# Reading a Helical Minibinder Against a Rhodanese Domain, One Substitution at a Time

The target is a rhodanese domain-containing protein from an Actinomycetota bacterium.

Target sequence: MDIEFNKGRIDKDELKQAIEEKEVKVVEVMPASEYENGHIKSALNIEPSKIKDLAPKLLKKDDNIVVYCKDLTCLQSPFLVRWLRERGYKKVLDYEEGKADWKAAGYPMDYGKQP

Starting binder, a minibinder of 81 residues: QEEEVEELEEELIKDGISKEDLRLLWRQFREFYKIFDESDIKEYIRIFLRKFGIKVSSRTFNRMVRYLRRKAKKKEEKESQ

Here is the predicted structure of the unmutated complex.
Amino acid sequence: MDIEFNKGRIDKDELKQAIEEKEVKVVEVMPASEYENGHIKSALNIEPSKIKDLAPKLLKKDDNIVVYCKDLTCLQSPFLVRWLRERGYKKVLDYEEGKADWKAAGYPMDYGKQP
Amino acid sequence: QEEEVEELEEELIKDGISKEDLRLLWRQFREFYKIFDESDIKEYIRIFLRKFGIKVSSRTFNRMVRYLRRKAKKKEEKESQ
Repeated sequence: MDIEFNKGRIDKDELKQAIEEKEVKVVEVMPASEYENGHIKSALNIEPSKIKDLAPKLLKKDDNIVVYCKDLTCLQSPFLVRWLRERGYKKVLDYEEGKADWKAAGYPMDYGKQP
Repeated sequence: QEEEVEELEEELIKDGISKEDLRLLWRQFREFYKIFDESDIKEYIRIFLRKFGIKVSSRTFNRMVRYLRRKAKKKEEKESQ
């Protein structure tokens, strides 16, 4: 699929297709305990407080990146998308509806510390 | 002398920012305030205002910056004891 990075956001159906086609790195920006209790299948965890240390280790500047957190009330995913873009990550999207939307749709999830 | 957090909060409420909105603003910020510089704090507040549809004057915006900065400083002081 063609991913439209200039629109800044991605919905659950676009994200599901992008994951199935292995076109994106998906990052949950929540505490490790929240990630371990259920995360989007294949998602990495980067706790917001550790983004400066972990982003260079886990992400490449030209990666297709989707960031998400808990739900629409979360300020962390829109903030960290902008933060990453300012630091040279060119292809970053916000899945604003977050984990709650994915879970409500019954879409694939994993549990524990592994992606 | 620096304004106290309580005084800044009261002034923000008079400016029309609800106490619930201030609680939401702080709750998520406190999770990662240690990585923020001054421009990050300002941008975090802009995202908050946009997401919740809140418009403020430049004066109120600057008061929100001072509010978050002072709450973070107080929290950091408690953690270093």

Every structure and every binding outcome below comes from computation; none was measured at the bench.

## Step 1: F36Y/D40I

Now, when it comes to F36Y/D40I, predicted binding to the target gets much worse. In the starting design, the first incumbent, binder F36 lies in the loop between helices 2 and 3 and packs against target F79. Binder D40, on helix 3, touches F79 and forms a salt bridge with target R82. The variant settles into no reliable pose, so its new contacts can't be read. Isoleucine carries no charge to offer R82, which may be part of the loss, but the two substitutions are not separated. The incumbent stays.

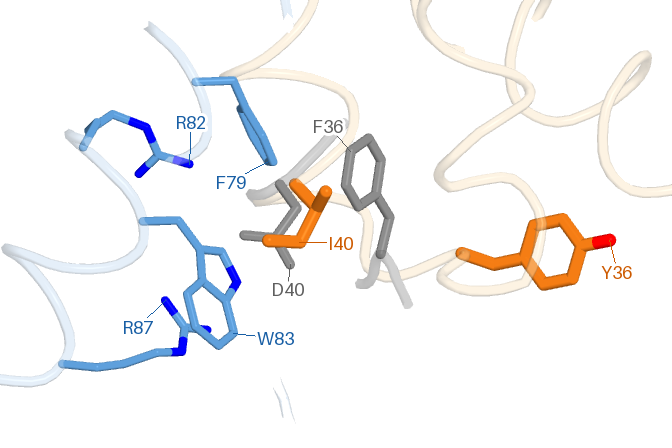
Binder F36Y and D40I, laid onto the earlier pose, with old side chains in gray, new ones in orange and target F79, R82, W83 and R87 in blue. Here and below, any dashes link polar atoms that lie close in one sampled model; the text follows the consensus of the predictions, so the two can differ.

## Step 2: I35V/K51R/F52I

Predicted binding with I35V/K51R/F52I worsens. Binder I35, on helix 2, packs on target S49 and makes a backbone hydrogen bond to K52; V35 keeps only the packing. On helix 3, K51 bonds through its side chain to the backbone of L72, lies against L75 and pairs with E96. R51 keeps the first two contacts but loses the salt bridge, although its charge is the same. F52 has only a slight contact with L75, and I52 has none that lasts. Several small losses may add up here. The incumbent stays.

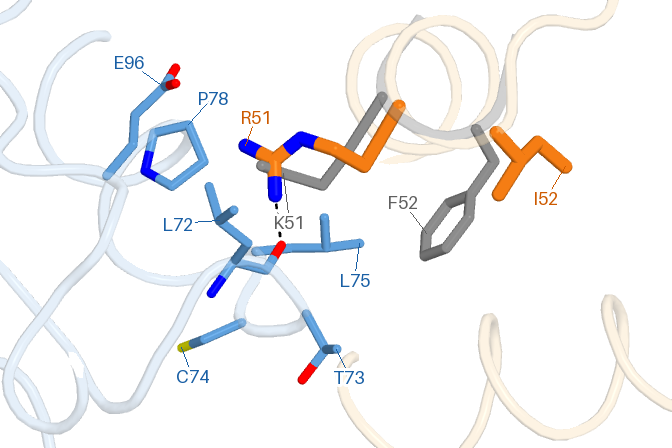
Binder K51R and F52I near target L72, T73, C74, L75, P78 and E96.

## Step 3: F32Y/I47Y/F48L

The predicted binding call for F32Y/I47Y/F48L against the target is a large loss. All three original residues are greasy. F32, on helix 2, covers target P48, S49, Q76 and F79; on helix 3, I47 sits on P78 and F79, and F48 on L75. The model finds no trustworthy placement for the variant. Tyrosine brings a polar hydroxyl to two apolar contacts, and leucine removes a ring from the third, so any of them could contribute. The incumbent stays.

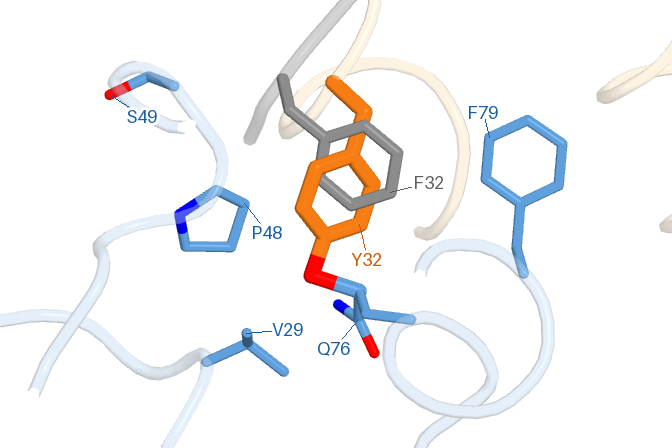
Binder F32Y near target V29, P48, S49, Q76 and F79.

## Step 4: Q28A/K51Y

Binding by the Q28A/K51Y variant is predicted to trail that of the incumbent by a wide margin. Binder Q28, on helix 2, uses its side chain to hydrogen-bond to the backbone of target T73 and L75, and it also packs on C74 and L75. Alanine cannot make those bonds, and tyrosine at position 51 cannot replace lysine's charge opposite E96. The variant's pose is too uncertain to show what remains, or which change matters more. The incumbent stays.

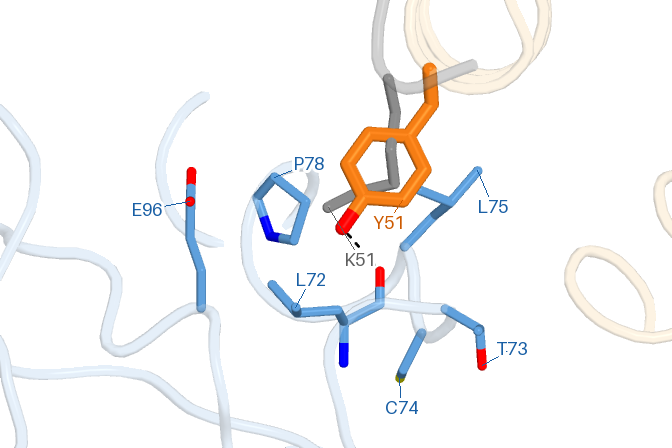
Binder K51Y near target L72, T73, C74, L75, P78 and E96.

## Step 5: L24M/F32I/I35Y

Now, when it comes to L24M/F32I/I35Y, predicted binding to the target gets much better. All three positions are on helix 2. M24 adds only a faint touch on target T73. I32 is smaller than phenylalanine and keeps P48 and F79 while giving up S49 and Q76. Y35 trades the backbone bond to K52 for a side-chain bond to the backbone of S49, and it packs on both residues. Elsewhere, binder Y44 gains a hydrogen bond to Q76. Tyrosine's mix of ring and hydroxyl seems to suit this polar edge, though the gain belongs to the trio. All three substitutions carry forward into the new incumbent.

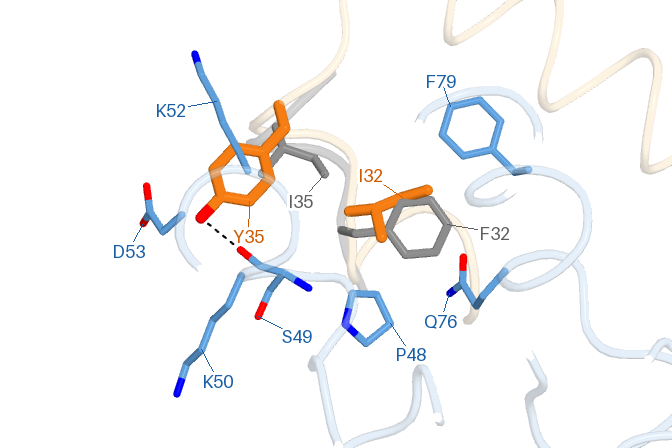
Binder I35Y and F32I near target P48, S49, K50, K52, D53, Q76 and F79.

## Step 6: L25A/Q28L/E31L

Predicted binding with L25A/Q28L/E31L worsens severely. On helix 2, L25 grazes target L75, and E31 grazes P48, S49 and Q76. Q28 does far more: it bonds to the backbone of T73 and L75, and its own backbone now bonds to Q76. No dependable pose emerges for the variant. Leucine is close to glutamine in size but has no polar group for those side-chain bonds, a likely contributor among three changes. The incumbent stays.

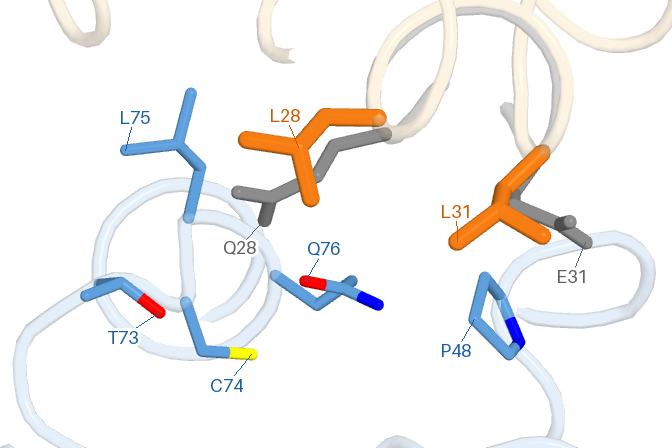
Binder Q28L and E31L near target P48, T73, C74, L75 and Q76.

## Step 7: F36I/F48N

The predicted binding call for F36I/F48N against the target is a large loss. In the incumbent, loop residue F36 packs on target F79 and W83, while F48 on helix 3 packs on L75. Both substitutions remove an aromatic ring, and asparagine also puts a polar group against a leucine. That probably weakens the greasy contact, but the variant's placement is unclear and the two effects are not separated. The incumbent stays.

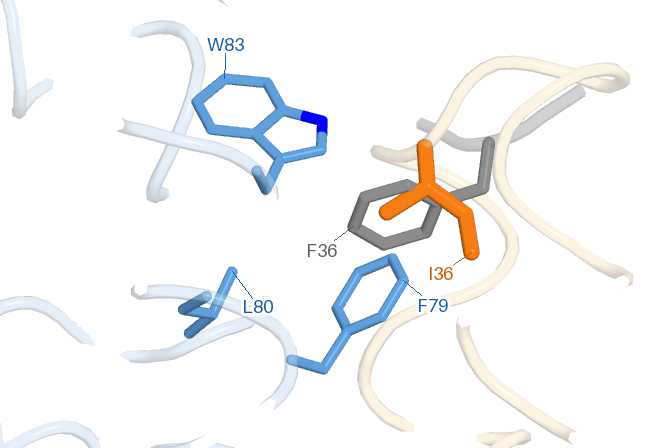
Binder F36I, laid onto the earlier pose, near target F79, L80 and W83.

## Step 8: I32L/D40E/F48I

Binding by the I32L/D40E/F48I variant is predicted to trail that of the incumbent. The local contacts look healthy: L32 still covers P48 and F79 and adds Q76, I48 stays on L75, and E40 gains salt bridges with target K52 and R87 and a hydrogen bond to W83. The damage shows at binder Q28, which loses its packing on C74 and its bonds to L75 and Q76. Which substitution causes that is not clear. The incumbent stays.

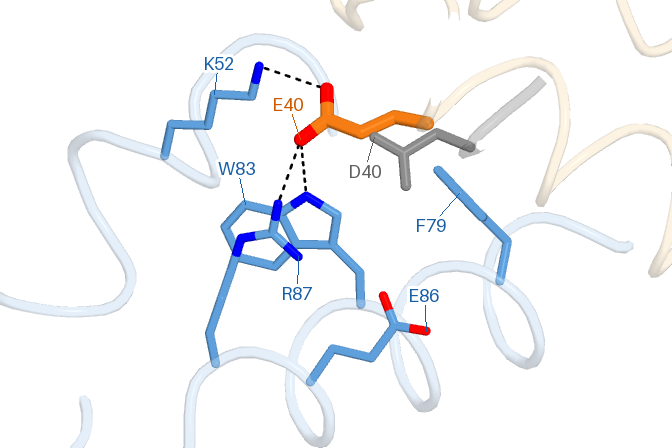
Binder D40E near target K52, F79, W83, E86 and R87.

## Step 9: Q28V/D40F/Y44I

Now, when it comes to Q28V/D40F/Y44I, predicted binding to the target gets much worse. Q28 holds the backbone of T73 and L75; D40 packs on F79 but lies near the like-charged E86; Y44, on helix 3, packs on L75 and F79 and bonds to Q76. The replacements are all apolar, so the side-chain hydrogen bonds of Q28 and Y44 cannot form, a plausible reason for the loss. The model commits to no pose that would test it. The incumbent stays.

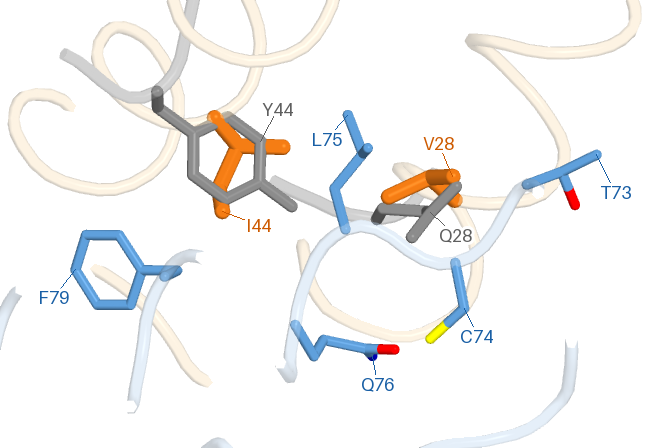
Binder Q28V and Y44I near target T73, C74, L75, Q76 and F79.

## Step 10: I32M/I47W

Predicted binding with I32M/I47W worsens severely. M32 keeps the contacts of I32 with target P48 and F79. W47 keeps P78 and F79 and also reaches L75 and R82, and binder D40 picks up salt bridges with K52 and R87. By contact alone, this should not be a poor design. Tryptophan may simply be too bulky for its place on helix 3, but the contacts do not prove it. The incumbent stays.

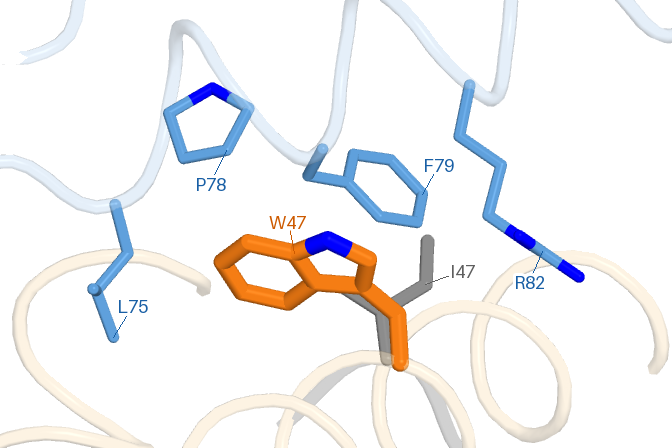
Binder I47W, with the old binder laid onto the new pose, near target L75, P78, F79 and R82.

## Step 11: Q28S/F52L

The predicted binding call for Q28S/F52L against the target is a large loss. S28 still packs on target L75 and keeps its backbone bond to Q76, but both side-chain bonds to the backbone of T73 and L75 are gone. Serine is polar but short, which probably explains that. L52 loses the packing of F52 on T73, and K51 loses its salt bridge with E96. The incumbent stays.

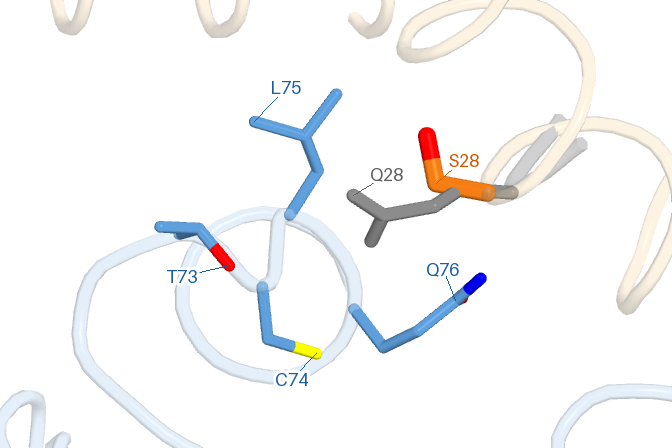
Binder Q28S near target T73, C74, L75 and Q76.

## Step 12: L25N/Y35D/F36D

Binding by the L25N/Y35D/F36D variant is predicted to fall far behind that of the incumbent. L25 brushes L75, Y35 bonds to the backbone of S49 and packs on S49 and K52, and F36 packs on F79 and W83. Aspartate at 36 sets a charge against two aromatic residues, a probable penalty. With no reliable pose, the shares of the three changes stay unknown. The incumbent stays.

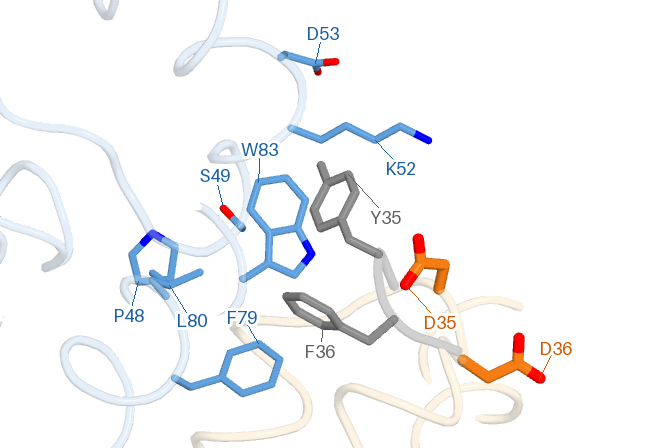
Binder Y35D and F36D, laid onto the earlier pose, near target P48, S49, K52, D53, F79, L80 and W83.

## Step 13: L25Y/Q28W

Now, when it comes to L25Y/Q28W, predicted binding to the target gets much worse. Y25 gains a side-chain bond to the backbone of T73 and packs on T73 and L75. W28 packs on C74 and Q76 but makes none of glutamine's hydrogen bonds, and binder I32 loses F79. The new tyrosine contacts apparently do not repay what the larger, less suitably polar tryptophan gives up. The incumbent stays.

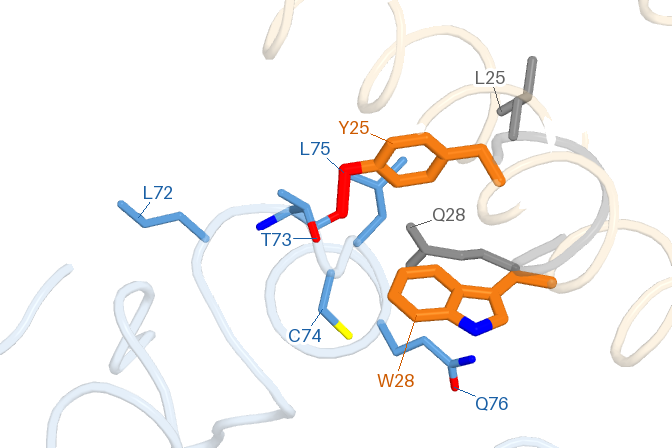
Binder Q28W and L25Y near target L72, T73, C74, L75 and Q76.

## Step 14: Y35H/Y44W/K51S

Predicted binding with Y35H/Y44W/K51S worsens severely. Three working residues change at once: Y35 at S49 and K52, Y44 at L75, F79 and Q76, and K51 at L72 and E96. Serine has no charge for E96, which may hurt, but the variant has no settled pose and the blame cannot be divided. The incumbent stays.

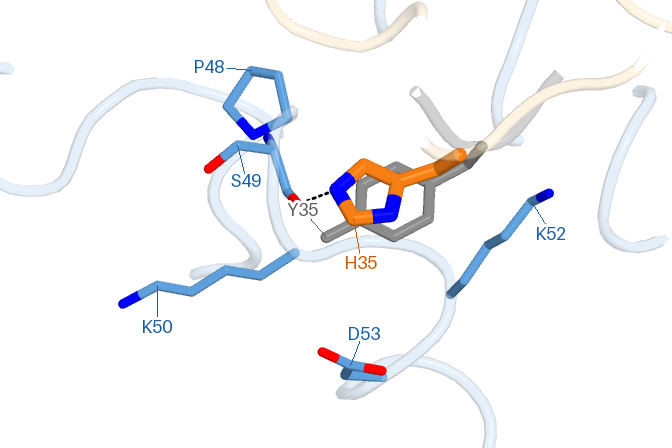
Binder Y35H near target P48, S49, K50, K52 and D53.

## Step 15: I47V/R50E

The predicted binding call for I47V/R50E against the target is a gain. Both positions are on helix 3. V47 keeps P78 and F79 and adds contact with R82, despite being smaller than isoleucine. R50 had no steady partner, whereas E50 forms a salt bridge with R82. Replacing a positive charge with a negative one beside an arginine is a likely source of the gain, though the pair was tried together. Both substitutions carry forward into the new incumbent.

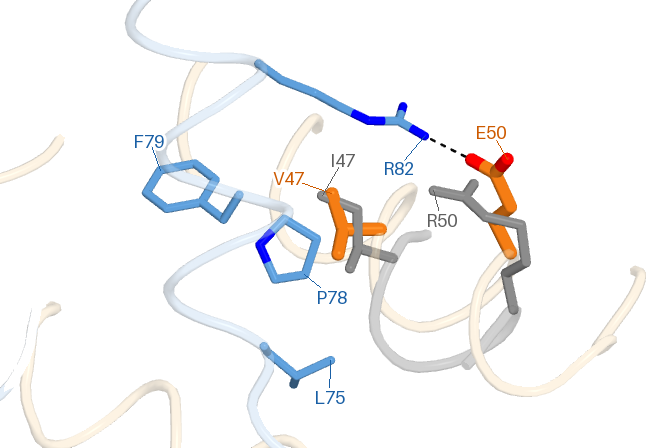
Binder I47V and R50E near target L75, P78, F79 and R82.

## Step 16: E20R/E31G/D40E

Binding by the E20R/E31G/D40E variant is predicted to resemble that of the incumbent. Position 20 touches nothing before or after, and E31 gives up only a faint contact with Q76. D40 already pairs with R87; E40 keeps that bridge and adds K52 and W83. Against this, Y44 loses its bond to Q76 and K51 its bridge to E96, so gains and losses may offset each other. The incumbent stays.

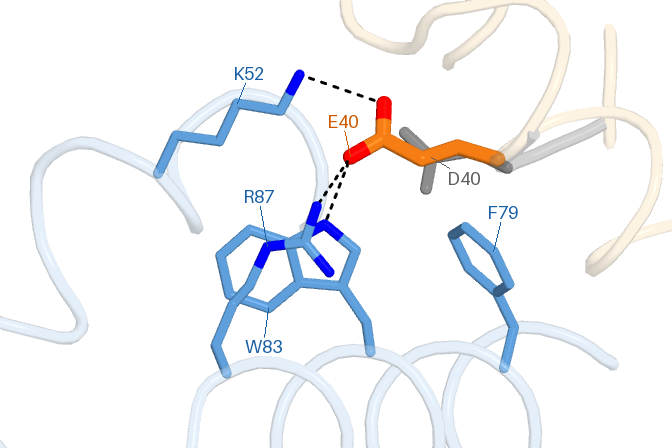
Binder D40E near target K52, F79, W83 and R87.

## Step 17: Q28S/D40E/F48M

Now, when it comes to Q28S/D40E/F48M, predicted binding to the target gets much worse. E40 makes the same contacts as in the previous step, and M48 still packs on L75. S28, however, keeps only a glancing touch on L75, and Y44 again loses Q76. Serine's short reach is the likeliest weakness, with the lost ring at 48 a possible second. The incumbent stays.

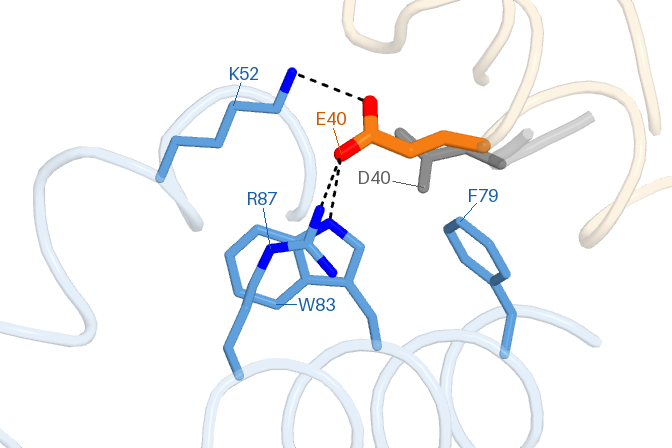
Binder D40E near target K52, F79, W83 and R87.

## The final design

The best design overall is the incumbent from step 15, which carries L24M, F32I, I35Y, I47V and R50E. It is predicted to bind far better than the starting design.

Final binder: QEEEVEELEEELIKDGISKEDLRMLWRQFREIYKYFDESDIKEYIRVFLEKFGIKVSSRTFNRMVRYLRRKAKKKEEKESQ

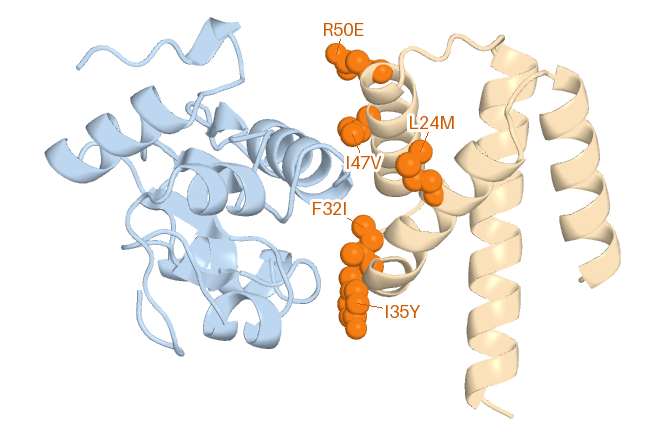
The whole final complex, with the target in pale blue, the binder in pale orange and the side chains that differ from the start as orange spheres.

## What this target wants from a binder

The predictions favor a greasy core flanked by polar and charged contacts. Position 28 wants glutamine, which reaches the backbone of T73 and L75: alanine, leucine, valine, serine and tryptophan all came with large predicted losses, though always alongside other changes. Positions 36 and 48 favor phenylalanine, against F79 and W83 and against L75; no replacement tried at either gave a gain. Position 47 favors a small branched side chain on P78 and F79, and tyrosine or tryptophan is best avoided. Isoleucine at 32 and tyrosine at 35 belong to the favored set, but the contacts do not fully explain why.

Around the rim, charge should complement the target. Acids at 40, 43 and 50 face R82 and R87, and lysine at 51 faces E96. Glutamate at 40 looks tolerable in one combination, while apolar residues there accompany large losses. Tyrosine at 44 is also worth keeping. Since most substitutions were tried in groups, these are leanings, not proofs.